A tryptophan on a β-strand, with a tyrosine on another strand, gave the binding site on the target acetyltransferase its aromatic character. The starting binder, an 88-residue miniprotein, laid its third helix across both rings and extended its C-terminal tail toward further strands and loops.

Target sequence: MNGTASIDARLAVRAYRPSDCAACALIYVRARIVAFPWRPATSFALADFERDSQDESVLVAERDGQVVGLLSVCPDERFIHLLFVDPDHHRTGVGRRLLAHALEALGPRVWLKCQQKNLPALAFYRSQGWSVTPGGADEVGPWSYVASPAANVAQP

Starting binder: DEEEFERMLEELLRMMEAAGADEEVKRRFREYFYEQMEEYFRKAEEARSEEERERAYREFMEFVEIAFFIFSPLLSGKKSDKPPDAAV

Backbone model:
Amino acid sequence: MNGTASIDARLAVRAYRPSDCAACALIYVRARIVAFPWRPATSFALADFERDSQDESVLVAERDGQVVGLLSVCPDERFIHLLFVDPDHHRTGVGRRLLAHALEALGPRVWLKCQQKNLPALAFYRSQGWSVTPGGADEVGPWSYVASPAANVAQP
Amino acid sequence: DEEEFERMLEELLRMMEAAGADEEVKRRFREYFYEQMEEYFRKAEEARSEEERERAYREFMEFVEIAFFIFSPLLSGKKSDKPPDAAV
Repeated sequence: MNGTASIDARLAVRAYRPSDCAACALIYVRARIVAFPWRPATSFALADFERDSQDESVLVAERDGQVVGLLSVCPDERFIHLLFVDPDHHRTGVGRRLLAHALEALGPRVWLKCQQKNLPALAFYRSQGWSVTPGGADEVGPWSYVASPAANVAQP
Repeated sequence: DEEEFERMLEELLRMMEAAGADEEVKRRFREYFYEQMEEYFRKAEEARSEEERERAYREFMEFVEIAFFIFSPLLSGKKSDKPPDAAV
């Protein structure tokens, strides 16, 4: 009956619900430990997600009924504040789907900030056709403005 | 033309200052703007077709358009206080 076919995981993006809080908090800790090795892992707490996403619009990516990624935006500013994917799901299309959904909801253009030493994230944004422009610096180093391409431009 | 692009740069720098950018941020942006402008002129000079020349112009103007978008007064404010915090 179910030889080569299976009930495959479906990746879907939807609005955050309060019941997602524990999953998002865990992703927010786990993803930052991997992405920000220049910061002590003990500086990332489960309570951080609710604090940092307060008064923002949150999207979650769900696969097989499990939240595997999150995106938090300031919609009036078209600014993506947080974009994190569970490390176990990196390179499986979750980040791309979250960004595509944000563009559909907020377009024609959105933007974010990214540490210049976060080379994997910058490579990811560049692979999506996003522009990277030098910005400022904070206590951990210089960062860049990162902006989506024009809505009418075909992307490979 | 270079004069027009330099006027765009000065407008962008004024918008950045109004948004709270310090002198180091403005200096880095000025340097980057000139790098992009020089790249455009190089590509335009080396272009072997009108299509290639127009593509180079569009690439430069897209960079400029994005800068005006980011530093727009309508988009300035509290978001400039948030730290860089995105990873995938």

All structures and outcomes were computed, and none was confirmed by experiment. Each design was made from and compared with the template, the best binder up to that point. Mutated residues belong to the binder, and the residues they contact belong to the target.

## Design 1

Lys82Arg replaced a tail lysine that formed a salt bridge with target Glu56, lay against Phe79 and His81, and hydrogen-bonded through its backbone to Lys113. Relative to the template, the predicted interaction was neither stronger nor weaker. The arginine stayed against His81 and paired with Asp52 instead, so one acidic partner apparently substituted for another.

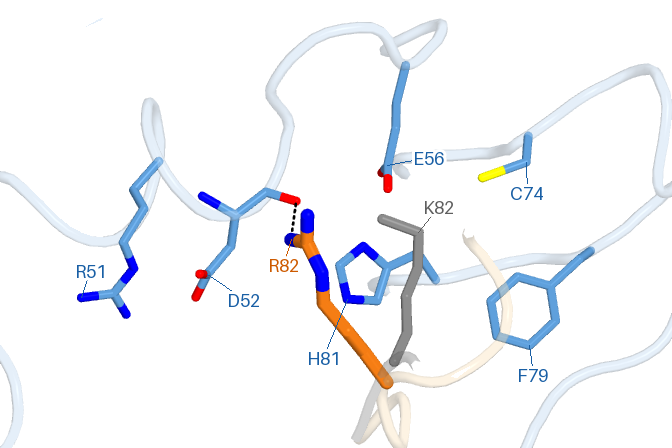
Lys82Arg near target Asp52, Glu56 and His81, with the old side chain gray, the new one orange and target residues blue. The close-ups each come from a single predicted structure, whose polar contacts are dashed; the text goes by what most predictions agree on, which may be fewer bonds.

## Design 2

Tyr32His, Phe69Asp, Lys82Arg and Asp85Ile were combined. Tyr32 had hydrogen-bonded to the backbone of target Val132, Phe69 had covered Arg78, Arg109, Val110 and Trp111, and Asp85 had hydrogen-bonded to Tyr28. The variant was predicted to bind far worse and could not be placed reliably. Exchanging the well-packed Phe69 ring for a charge was a plausible cause, though untested alone.

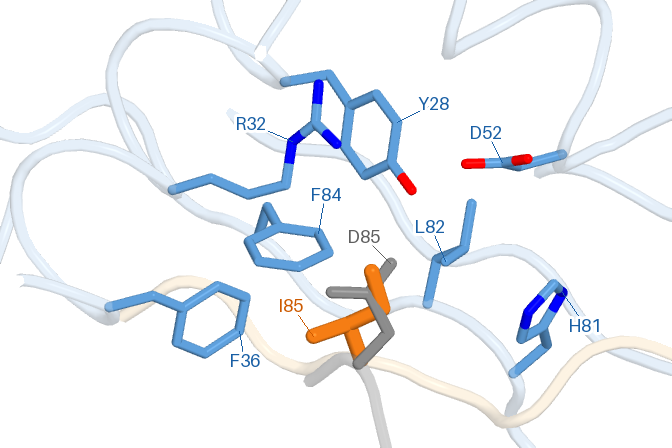
Asp85Ile near target Tyr28, Leu82 and Phe84, with the variant laid onto the template's pose.

## Design 3

Ile66Val, Leu75Ala, Lys78Tyr and Ala87Met came together. Ile66 had contacted target Arg109 and Ala147, Leu75 and marginally Lys78 had touched Glu77, and Ala87 had met Phe36, Leu83 and Phe84. The best estimate was that binding was unchanged. Val66 moved to Ser131, Ala75 to Trp111, and Met87 lay against Leu83, Gly95 and Phe124. These gains may have offset losses elsewhere, including the contact of binder Ile70 with target Trp111.

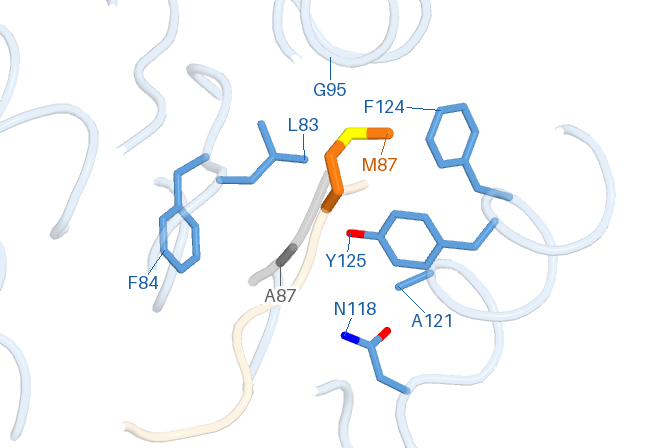
Ala87Met near target Leu83, Gly95 and Phe124.

## Design 4

Tyr32Trp, Phe71His and Ala86Val altered residues that had contacted, respectively, target Val132 to Pro134, Tyr145 and Asn118. Adding them was expected to weaken binding. No dependable pose emerged to explain this, although both designs lacking the Tyr32 hydroxyl had now fared poorly.

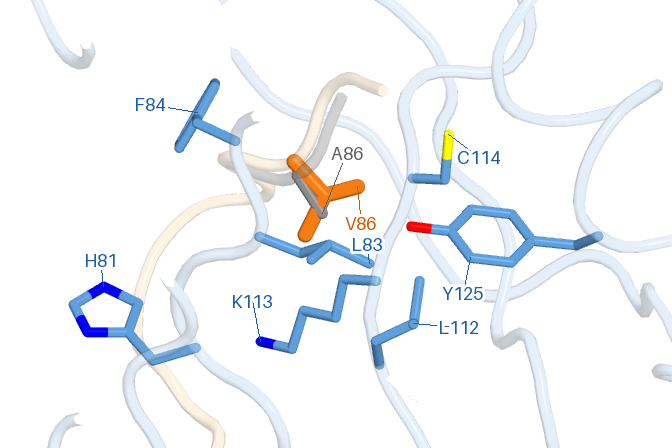
Ala86Val near target Leu83, Leu112 and Cys114.

## Design 5

Ile66Thr changed only the third-helix residue lying against target Arg109 and Ala147. Relative to the template, it strengthened the predicted interaction, and the design became the new template. Thr66 remained against Arg109 and hydrogen-bonded to it, while binder Phe69 and Ile70 reached Ala147. A smaller, polar side chain probably suited the arginine and let the neighboring residues settle closer.

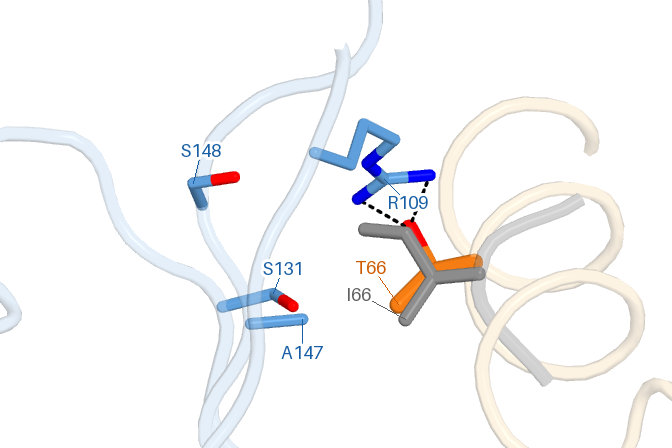
Ile66Thr near target Arg109, Ser131 and Ala147.

## Design 6

Thr66Met, Ser76Lys, Asp85Trp and Val88Leu were introduced. Besides the bond from Thr66 to target Arg109, the old residues had grazed Glu77 and contacted Leu82 and His90, respectively. The variant was predicted to bind worse. Met66 touched Arg109, Ser131 and Ala147 without the hydrogen bond, Trp85 met Phe84, and Leu88 met Phe124. Binder Phe69 lost target Ala147, suggesting that bulk at position 66 undid the closer fit, but the other mutations may have contributed.

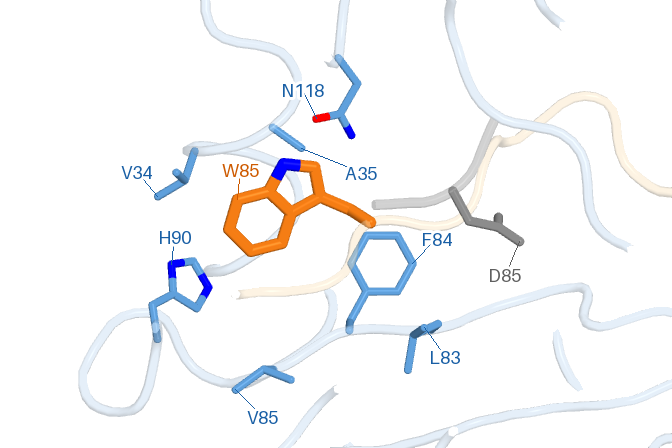
Asp85Trp near target Leu83 and Phe84, with the old binder laid onto the new pose.

## Design 7

Glu54Asp, Phe71Val, Leu75Ile and Lys82Met were combined. Glu54 had only brushed target Pro156, whereas Phe71 had contacted Tyr145, Leu75 had contacted Glu77 and Arg78, and Lys82 had met His81 and Lys113. The best estimate was a large loss of binding. With no trustworthy pose the cause stayed unresolved; candidates included the shorter side chain at 71 and the lost charge at 82.

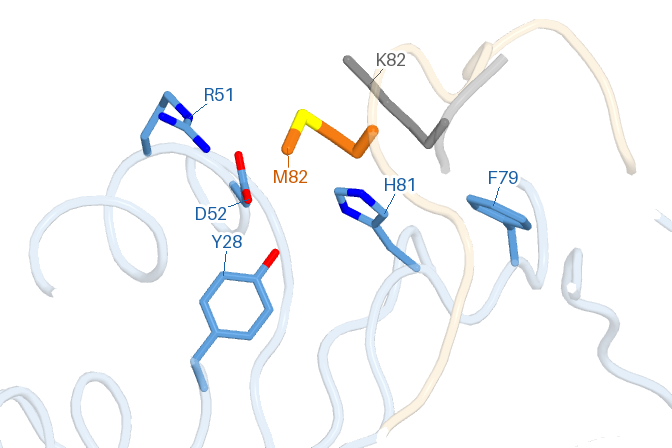
Lys82Met near target Asp52, Phe79 and His81, with the variant laid onto the template's pose.

## Design 8

Glu54Arg, Phe63Tyr and Lys79Arg replaced two residues at the fringes of target Pro156 and Thr133 and a lysine lying against Glu56, Cys74 and Glu77. Adding them was expected to make binding much weaker. Arg54 found no stable partner, and Arg79 kept only Glu77. Tyr63 reached Thr133, perhaps displacing binder Phe29, which lost that contact. These modest shifts did not fully explain so large a drop.

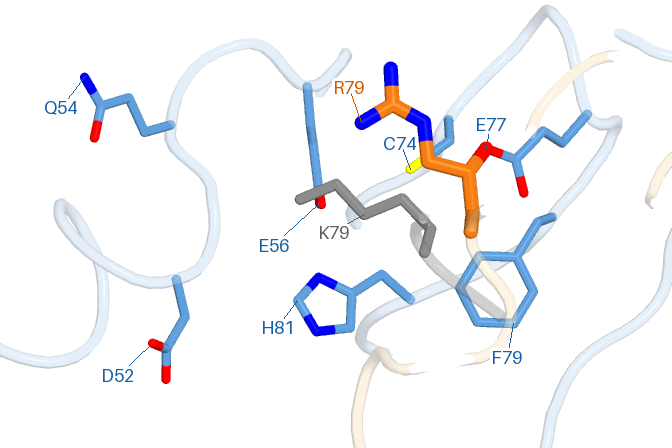
Lys79Arg near target Glu56, Cys74 and Glu77.

## Design 9

Ala67Met, Phe71Met, Pro73Ala and Asp85Gly came together. Ala67 and Pro73 had lacked consistent contacts, Phe71 had rested on target Tyr145, and Asp85 on Leu82. Relative to the template, the predicted interaction was stronger, and all four mutations were carried forward. Met67 bridged Thr133 and Tyr145, Met71 kept Tyr145, and Ala73 and Gly85 made only light contacts. Added nonpolar packing and removal of a proline from the helix were both plausible reasons, though neither was isolated.

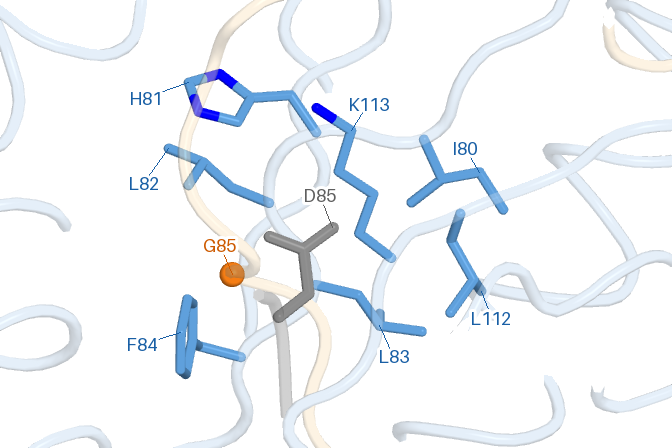
Asp85Gly near target Leu82, Leu83 and Phe84.

## Design 10

Ile70Leu substituted an isomer for the residue seated among target Trp111, Tyr145 and Ala147. The variant was predicted to bind far worse. Leu70 kept both rings but not Ala147, and binder Met67 and Met71 lost target Tyr145. New polar contacts from binder Tyr32 and Glu62 did not compensate. Side-chain shape, rather than hydrophobicity alone, apparently governed how the helix sat here.

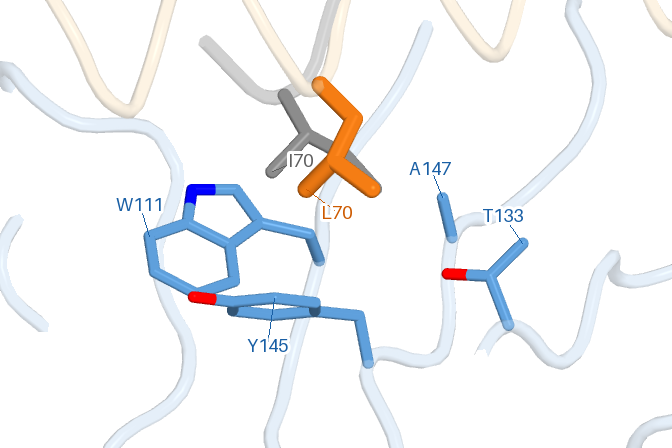
Ile70Leu near target Trp111, Tyr145 and Ala147.

## Design 11

Ala86Ser added a hydroxyl to a tail residue touching target Leu112. The best estimate was that binding stayed about the same. Ser86 contacted Leu83 and hydrogen-bonded to Tyr125 and, through its backbone, to Asn118, while its neighbors gained backbone bonds. The cost of ordering a flexible tail may have cancelled these gains.

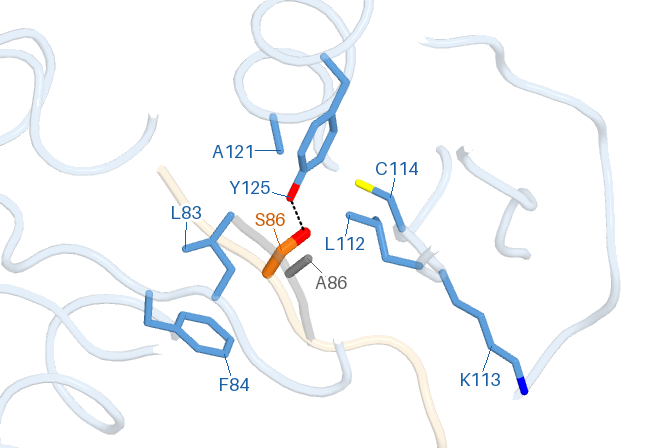
Ala86Ser near target Leu83, Leu112 and Tyr125.

## Design 12

Met67Ser, Ile70Leu and Leu74Met altered the helix face covering target Thr133, Tyr145, Ala147 and Trp111. Adding them was expected to weaken binding. Ser67 had no lasting contact, Leu70 retained the isoleucine's partners, and Met74 touched both rings. Binder Met71 again lost target Tyr145, consistent with leucine at 70 disturbing its neighbors, although shortening residue 67 may also have mattered.

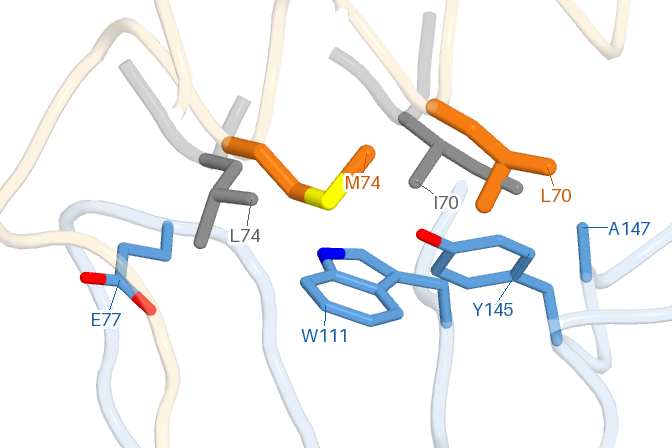
Ile70Leu and Leu74Met near target Trp111, Tyr145 and Ala147.

## Design 13

Glu2Arg, Val25Ser and Leu74Glu were combined. Glu2 had made no stable contact, Val25 had skimmed target Gly135, Gly136 and Tyr145, and Leu74 had rested on Trp111. Relative to the template, the predicted interaction was stronger, and this design became the template.

Arg2 remained unengaged, and Ser25 settled against Gly136. Glu74 lay across Trp111 and Tyr145, hydrogen-bonded to the tyrosine and formed a salt bridge with Lys113. Elsewhere, binder Tyr32 bonded to target Val132, and Glu62 engaged target Arg109 as Thr66 released it. The gain could not be assigned to any one mutation.

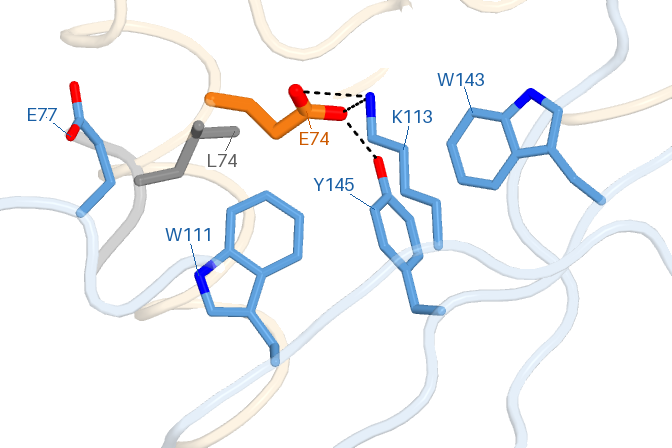
Leu74Glu near target Trp111, Lys113 and Tyr145.

## Design 14

Glu74Ala truncated the glutamate that contacted target Trp111, Lys113 and Tyr145. The variant was predicted to bind about equally, and the template kept Glu74. Ala74 touched only Trp111. Binder Ser25, Tyr32 and Glu62 lost contacts, while Thr66 regained its bond to target Arg109. The salt bridge to Lys113 was therefore dispensable in the model, perhaps because the binder had an alternative, similarly favorable seating.

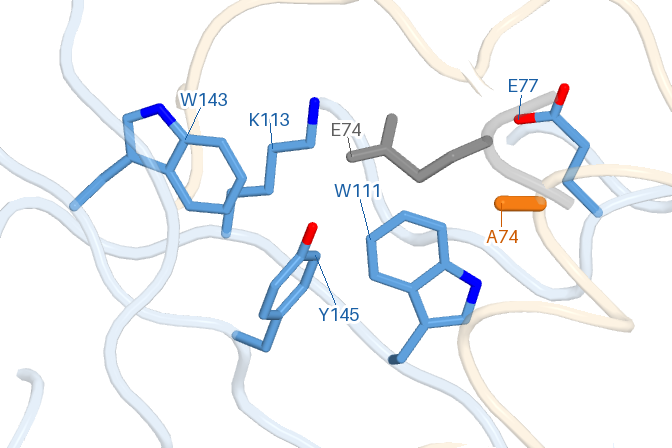
Glu74Ala near target Trp111, Lys113 and Tyr145.

## Design 15

Ala86Val enlarged a residue in loose contact with target Leu83, Phe84, Asn118 and Ala121. The best estimate was no real change in binding. Val86 lay against Leu83, Leu112 and Cys114 and made a backbone hydrogen bond to Asn118. As with serine, added contacts here appeared to be worth little, which suggested that the loss in design 4 came from position 32 or 71.

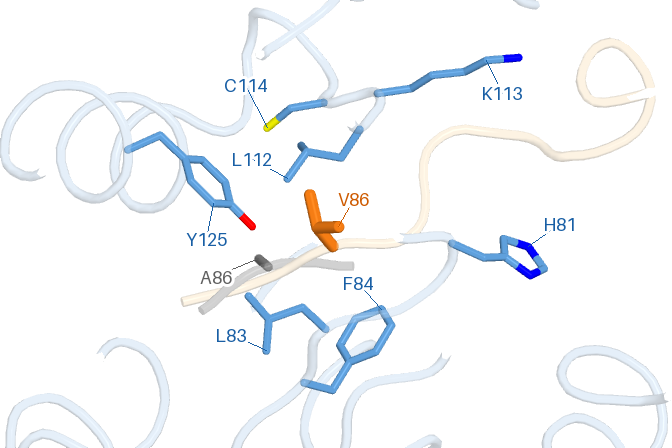
Ala86Val near target Leu83, Leu112 and Cys114.

## Design 16

Ser25Val, Met67Ala, Met71Phe and Gly85Asp restored starting residues. Ser25 had contacted target Gly136, Met67 had contacted Thr133 and Tyr145, Met71 had contacted Tyr145, and Gly85 had lightly touched Phe36 and His81 to Phe84. Making these reversions was expected to weaken binding greatly. Ala67 lost its partners, Phe71 kept Tyr145, and Val25 and Asp85 only grazed the target. Binder Glu62 and Glu65 also lost their salt bridges with target Arg109. The four template residues thus mattered as a group, with their individual shares unknown.

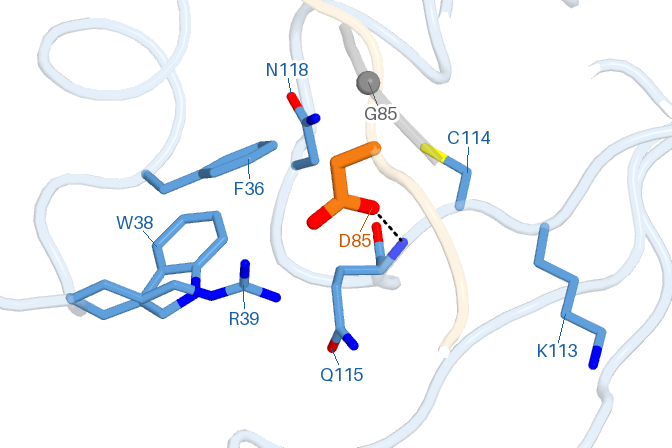
Gly85Asp near target Phe36, Lys113 and Asn118.

## The resulting binder

Design 13 was the best overall, with a confidently modelled interface and far better predicted binding than the start. It carried Glu2Arg, Val25Ser, Ile66Thr, Ala67Met, Phe71Met, Pro73Ala, Leu74Glu and Asp85Gly.

Final sequence: DREEFERMLEELLRMMEAAGADEESKRRFREYFYEQMEEYFRKAEEARSEEERERAYREFMEFVETMFFIMSAELSGKKSDKPPGAAV

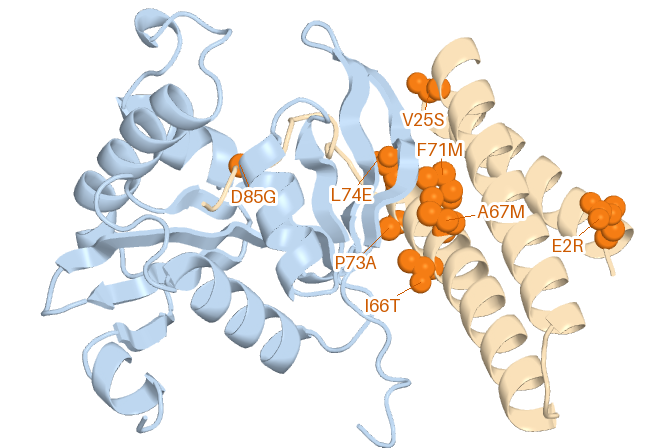
The final complex, with the target pale blue, the binder pale orange and side chains that differ from the start as orange spheres.

The predictions favored a closely fitted nonpolar helix face over target Trp111, Tyr145 and Thr133. On the binder, this meant isoleucine at 70 and an aromatic at 69, with methionines at 67 and 71 and alanine at 73 supported as part of a group. Beside target Arg109, they favored threonine over isoleucine at 66, and the best design supplied glutamates at 62 and 65. It also placed Tyr32 against the backbone of target Val132 and small residues at 25 and 85.

Position 74 tolerated glutamate or alanine, 82 lysine or arginine, and 86 alanine, serine or valine, so extra contacts there brought no predicted benefit. The clearest change to avoid was leucine at 70. Replacing Tyr32, charging position 69, shortening Met67, or putting histidine or valine at 71 also accompanied weaker predicted binding, though only in combination with other mutations.